The target was a DUF2945 domain-containing protein from Paenibacillus.

Target sequence: MSKFKKGDAVQWTSQGQGRTTTKRGTVHIKVLAMRNPGHFLPEGTKKSHIKFDLRVAEFERFIIAVPRGGKSQIIDYYCPRPSLLQLVEEGDNQ

Starting minibinder sequence: DEDEREALREVFAGLSPENQARLRRAYRRIKAAARRRRGLPLRQRARIYDAYVAELRRRFGLSASIAAQILSFILQEVAREQ

Computed backbone of the complex, before any changes:
């Protein structure tokens, strides 16, 4: 059973080189192990908008669409380790 | 997964009857080839998967996205036969 599906709102936090970054986006598509992730990006996606290495991985993962926000129409695509992803639940009043 | 299958059914239905038949035959050949290659090293399988996508794109004029999704369906079927 897949942990996430297309359209899910997700967030993740990464720590590296002394920095912490939290991003939020929408699951674009699942990429099965050993599949070329470039095949699953929208046609014509600019290289500068691809925020991960296009190498294959030995595990399934998810491409996440992250709008830059504000007045920008640009969408950046990320592919974090699946274990870092957390579902963002609607109506979360925690 | 059901939304992905629906999208693929729509693409398939848009093909001529001749191209539907051709795609069904290619689907079966690629599935059989993938089944035979399950034991190959992971990096070699990745190259072969890219070749299958390229074949589908070339022969049927499919986008990379659609061709890659067809291969995803094929590989899921092969995995379920285990």
């Amino acid at each position: 059973m897949s942990k996430f599906k297309k359209g899910d709102a997700v967030q993740w936090t990464s720590q590296g080189q002394g920095r912490t970054t939290t991003k939020r986006g929408t699951v674009h598509i699942k990429v099965l192990a050993m599949r070329n992730p470039g095949h699953f990006l929208p046609e014509g996606t600019k290289k500068s908008h691809i925020k991960f290495d296009l190498r294959v991985a030995e595990f399934e993962r998810f491409i996440i669409a992250v709008p830059r926000g504000g007045k920008s129409q640009i969408i950046d695509y990320y592919c974090p380790r699946p274990s870092l992803l957390q579902l963002v639940e609607e109506g979360d009043n925690q | 997964d059901e939304d992905e299958r629906e999208a693929l059914r729509e693409v398939f239905a848009g093909l001529s009857p001749e191209n539907q038949a051709r795609l069904r035959r290619a689907y079966r050949r690629i599935k059989a080839a993938a089944r035979r290659r399950r034991g190959l090293p992971l990096r070699q399988r990745a190259r072969i998967y890219d070749a299958y996508v390229a074949e589908l794109r070339r022969r049927f004029g499919l986008s990379a996205s659609i061709a890659a999704q067809i291969l995803s369906f094929i590989l899921q079927e092969v995995a379920r036969e285990q």

All structures and binding effects described here are model predictions, and experiments might show something different.

The first design, A46E, was a poorer predicted binder than the starting sequence. Ala46, in the binder's third helix, had rested against Met34 of the target, and with glutamate there the complex could not be modelled with confidence. A longer, charged side chain was probably ill suited to this nonpolar contact. The starting sequence remained the current lead.

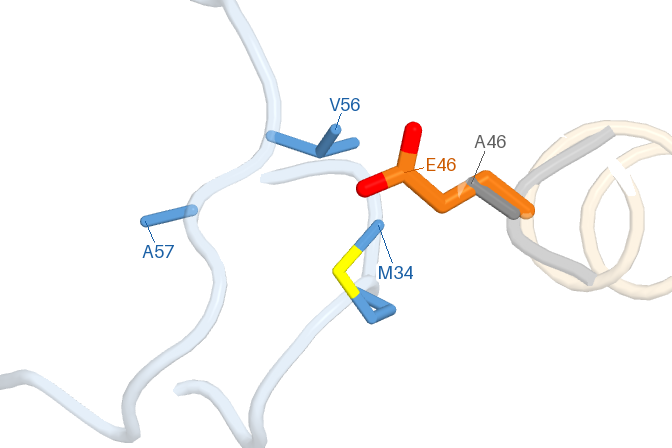
A46E is laid onto the earlier design's pose, with the old side chain in gray, the new one in orange and target residues Met34, Val56 and Ala57 in blue. The close-ups each come from a single predicted structure, whose polar contacts are dashed; the text goes by what most predictions agree on, which may be fewer bonds.

A64T, in the fourth helix, gave a large predicted gain. Ala64 had only grazed the target's His39, whereas threonine packed against it, and binder Gln69 also came into contact with target Ile29. The short, branched side chain of threonine appeared to fill space beside the histidine that alanine had left open. This design became the current lead.

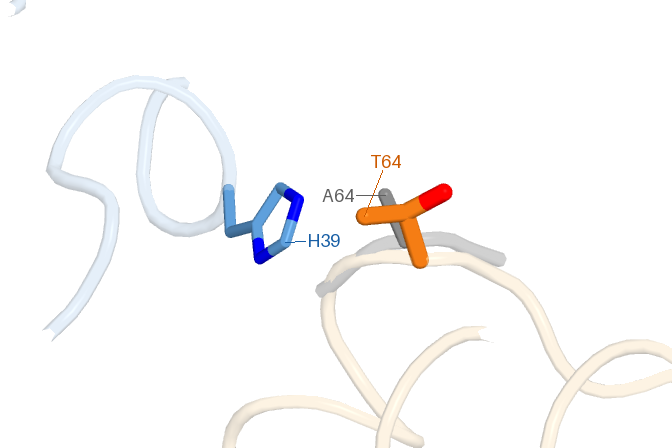
A64T is shown beside His39 of the target.

With L42W in the third helix, predicted affinity was higher. Leu42 had lain against target Met34 and Glu58, and tryptophan kept both partners while extending to Val56. Elsewhere, binder Arg45 gained a contact with Met34 and Ala68 lost one with His39. The broad indole ring plausibly covered more of the nonpolar surface offered by the methionine and valine. The replacement was kept, making A64T/L42W the current lead.

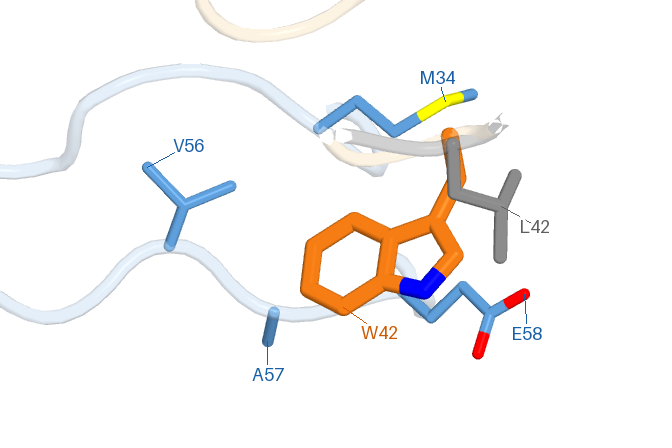
L42W is shown with target residues Met34, Val56, Ala57 and Glu58.

L75F was computed to be strongly unfavorable. In the current lead, Leu75 of the fourth helix packed against the target's Leu32, but the phenylalanine design yielded no reliable binding geometry. Since both side chains are hydrophobic, the difficulty may have been one of shape, a rigid ring being harder to accommodate than leucine. Leu75 was retained.

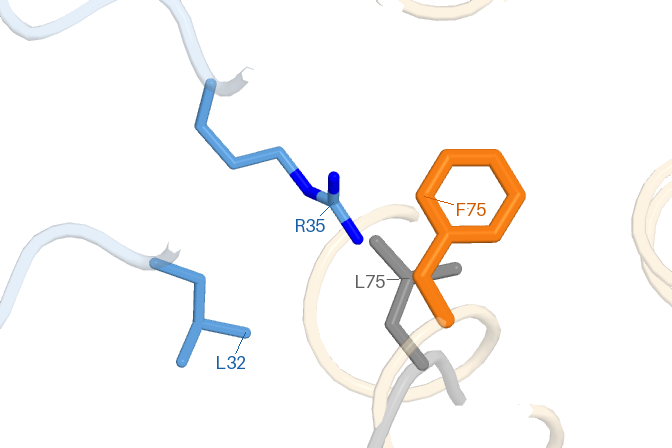
L75F is shown with target residues Leu32 and Arg35.

At the neighboring position, Q76W produced a large predicted loss and was discarded. Gln76 had also leaned on target Leu32, and with tryptophan the placement of the binder became uncertain. Although an indole can pack well on leucine, this site may have required the slimmer, more flexible and more polar glutamine.

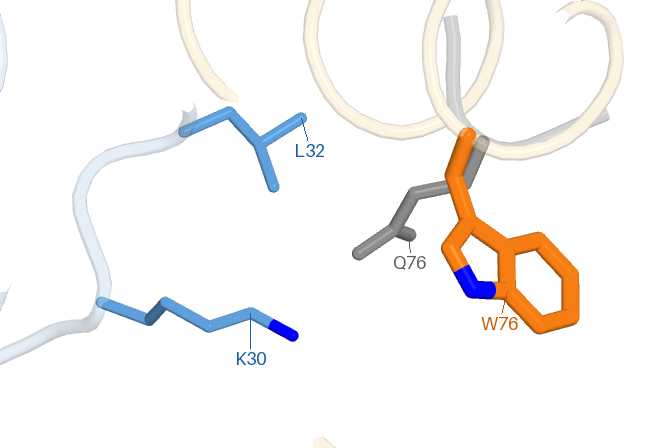
Q76W is laid onto the earlier design's pose, near target residues Lys30 and Leu32.

The modelled interaction became much weaker with Q69D. Gln69, in the fourth helix, had reached the target's Ile29, while the aspartate design had no dependable bound structure. Aspartate is shorter, carries a charge and favors helices less than glutamine does, any of which could have counted against it beside a hydrophobic residue. The current lead kept Gln69.

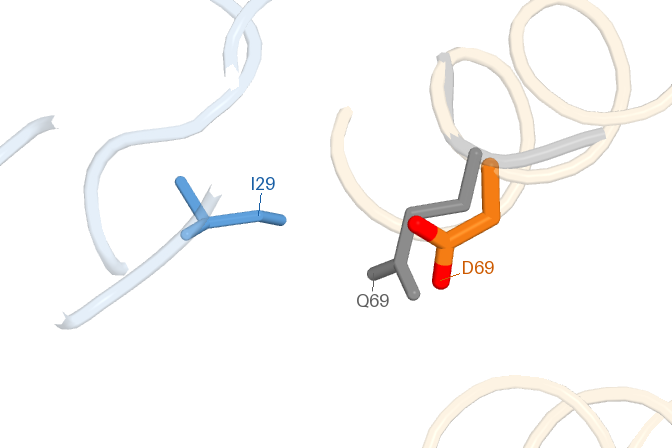
Q69D is laid onto the earlier design's pose, next to target Ile29.

S72D, one turn further along the helix, left predicted affinity essentially unchanged. Ser72 had formed a hydrogen bond with target Arg35, and aspartate instead made a salt bridge with it and packed against Leu32 and Phe40. Binder Asp50 gained a hydrogen bond to target Asn36, while Gln69 lost touch with Ile29. The benefit of pairing charges may have been offset by the cost of removing water from a carboxylate near nonpolar groups. The replacement was not adopted.

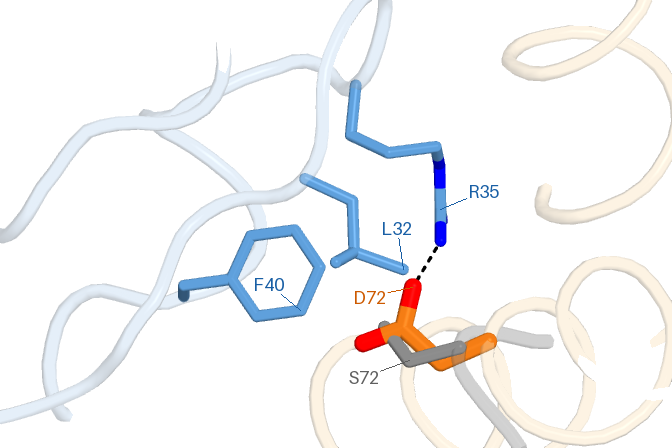
S72D is shown among target residues Leu32, Arg35 and Phe40.

V53N, in the third helix, lowered predicted affinity. Both valine and asparagine packed against the target's His39. Binder Ala68 regained its contact with that histidine, and Gln69 again lost Ile29. These changes did not clearly explain the result, although a polar amide may have been a less suitable partner for the ring than the methyl groups of valine. Val53 stayed in place.

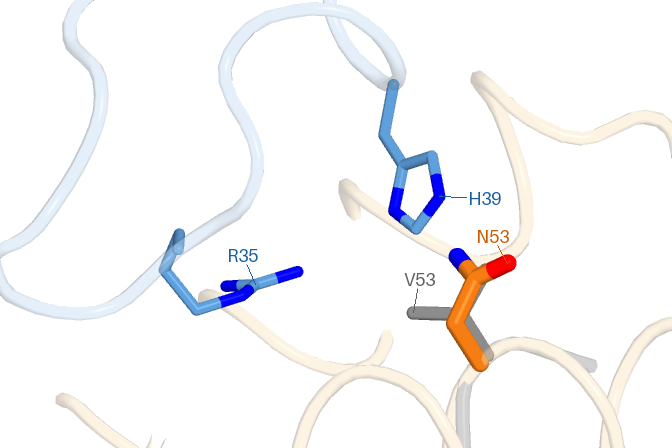
V53N is shown with target residues Arg35 and His39.

The T64N design was a far poorer predicted binder than the current lead. Where Thr64 had packed against target His39, asparagine made only marginal contact, much as the original alanine had, and the contact between binder Gln69 and target Ile29 disappeared. The comparison of these side chains suggested that the compact, branched shape of threonine mattered more than polarity or added size alone. Thr64 was retained.

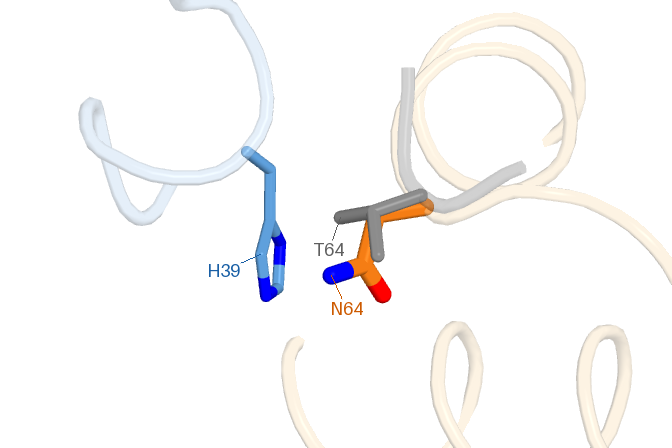
T64N is shown beside target His39.

Predicted affinity fell sharply with A68Q. Ala68, in the fourth helix, had packed against target Phe40 and taken part in a backbone hydrogen bond with Arg35. With glutamine, no trustworthy arrangement of the two proteins was obtained. A backbone bond requires the helix to approach the target closely, so there was probably little room for a long side chain. Alanine was kept.

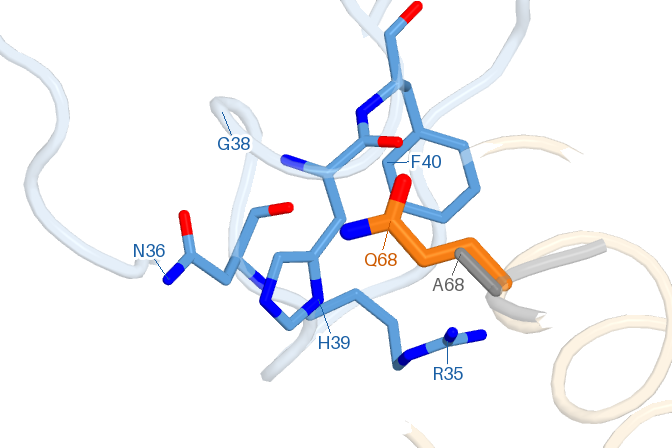
A68Q is laid onto the earlier design's pose, with target residues Arg35, Asn36, Gly38, His39 and Phe40.

L75D caused a large predicted loss and was set aside. The packing of binder Leu75 on target Leu32 gave way to a complex that could not be placed confidently. Although the target's Arg35 lay nearby as a possible partner for an acid, exchanging a hydrophobic side chain for a short, charged one probably removed useful nonpolar contact.

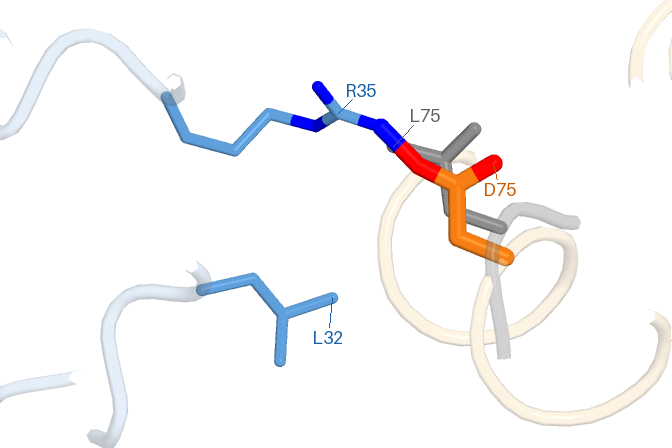
L75D is shown with target residues Leu32 and Arg35.

A46E, now introduced into the A64T/L42W lead, was computed to be highly unfavorable. Binder Ala46 had packed against target Met34, and the glutamate design once more lacked a credible bound geometry. The intervening replacements had therefore not made this site tolerant of glutamate, consistent with a continuing preference for a small nonpolar residue. The current lead was unchanged.

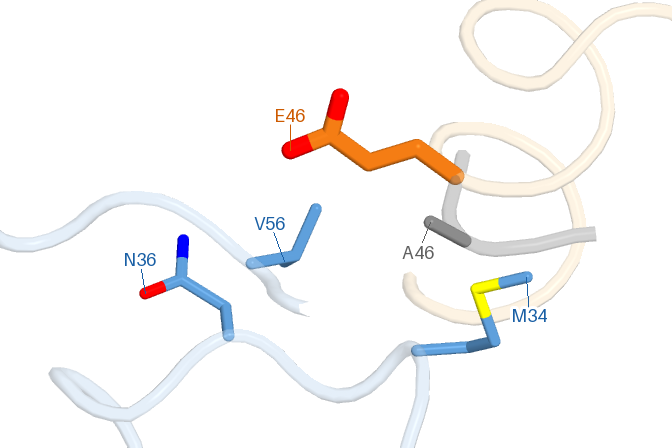
A46E is shown with target residues Met34, Asn36 and Val56.

With L75H, the modelled interaction was much weaker. Histidine preserved the contact that Leu75 had made with target Leu32 and added one with Arg35, but binder Leu71 no longer packed on that arginine. Reaching an additional target residue thus did not ensure a better design. Together with the phenylalanine and aspartate results, this suggested that the position needed both the aliphatic character and the shape of leucine, which was retained.

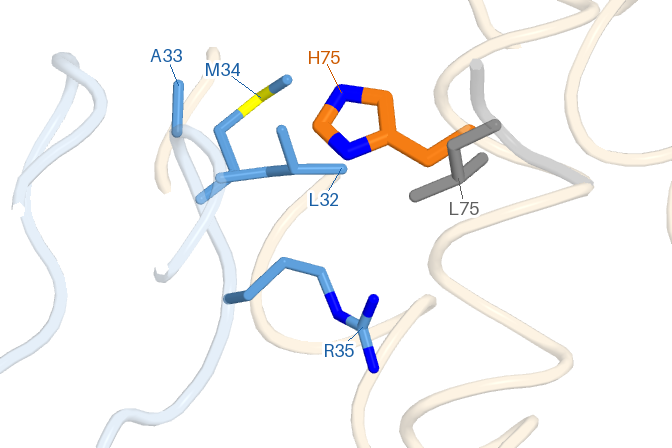
L75H is shown with target residues Leu32, Ala33, Met34 and Arg35.

D50A gave a far lower predicted affinity. Asp50, in the third helix, had packed against the target's His39, and the alanine design could not be positioned with any certainty. The truncation may have removed both contact surface and a favorable polar environment for the histidine, although packing was the only interaction seen for this aspartate in the current lead. Asp50 was kept.

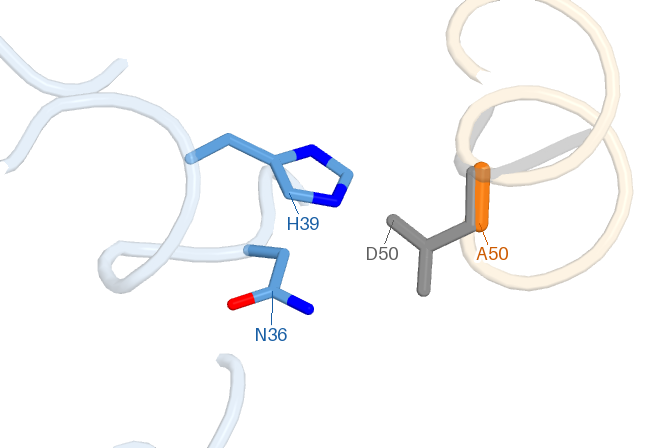
D50A is laid onto the earlier design's pose, near target residues Asn36 and His39.

E4Y, in the binder's first helix, was computed to be favorable. Glu4 had merely brushed target Lys6 and Ile29. Tyrosine packed against Ile29, Lys30 and Leu32 and formed a hydrogen bond with the backbone of Lys30. In addition, binder Asp1 gained a salt bridge to Lys30, Ser63 met target Glu43, and Thr64 made a backbone hydrogen bond with that glutamate. Tyrosine seemed well matched to this edge of the site, offering a ring for the nonpolar side chains and a hydroxyl for the exposed backbone. E4Y/L42W/A64T became the current lead.

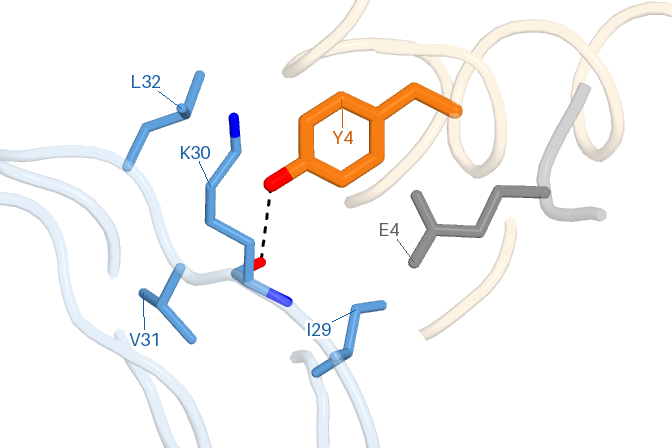
E4Y is shown with the old binder laid onto the new pose, alongside target residues Ile29, Lys30, Val31 and Leu32.

A46V made no appreciable difference to predicted affinity. In the current lead, Ala46 packed against target Met34 and Val56, and valine contacted the same residues. The site evidently tolerated a modestly larger nonpolar group, in contrast to glutamate, but the extra bulk found no new partner. Ala46 was retained.

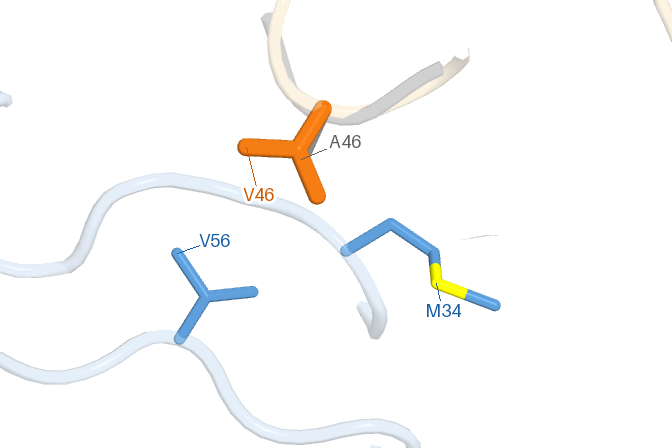
A46V is shown with target residues Met34 and Val56.

The best design overall was E4Y/L42W/A64T. It was a far better predicted binder than the starting sequence, and its interface was modelled with confidence.

Final minibinder sequence: DEDYREALREVFAGLSPENQARLRRAYRRIKAAARRRRGLPWRQRARIYDAYVAELRRRFGLSTSIAAQILSFILQEVAREQ

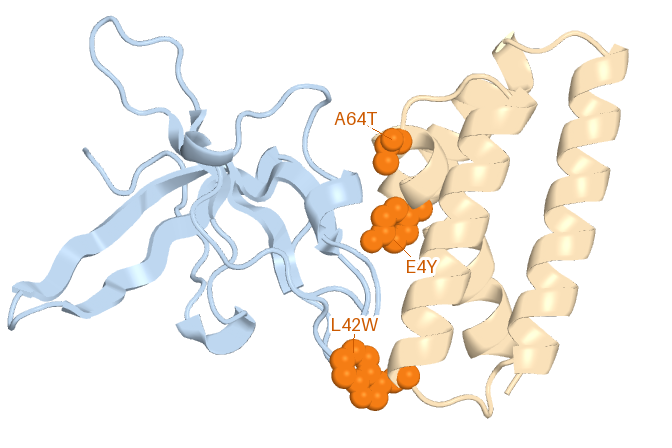
The whole final complex is shown with the target in pale blue, the binder in pale orange and the side chains that differ from the start as orange spheres.

Taken together, the predictions favored a binder whose third and fourth helices covered the target from Leu32 to Phe40, with the first helix extending the interface to Ile29 and Lys30. Around target Met34 and Val56, they favored a large aromatic residue at binder position 42, where tryptophan also hydrogen-bonded to Glu58 in the final model, and a small nonpolar one, alanine or valine, at 46. Target His39 was best served by threonine at 64, valine at 53 and aspartate at 50. Target Arg35 was met by the packing of Tyr49, Leu71 and Leu75, the backbone of a small residue at 68, and a short polar partner, serine or aspartate, at 72. Near target Ile29 and Leu32, the preferred binder residues were tyrosine at 4, glutamine at 69 and 76, and leucine at 75.

The predictions disfavored acidic side chains at binder positions 46, 69 and 75, asparagine at 53 or 64, and truncation of Asp50. They also argued against added bulk along the closely fitted fourth helix, whether glutamine at 68 or rings at 75 and 76. Larger side chains were favored where a residue had only skimmed the target or had adjacent surface left to cover, as at positions 4, 42 and 64.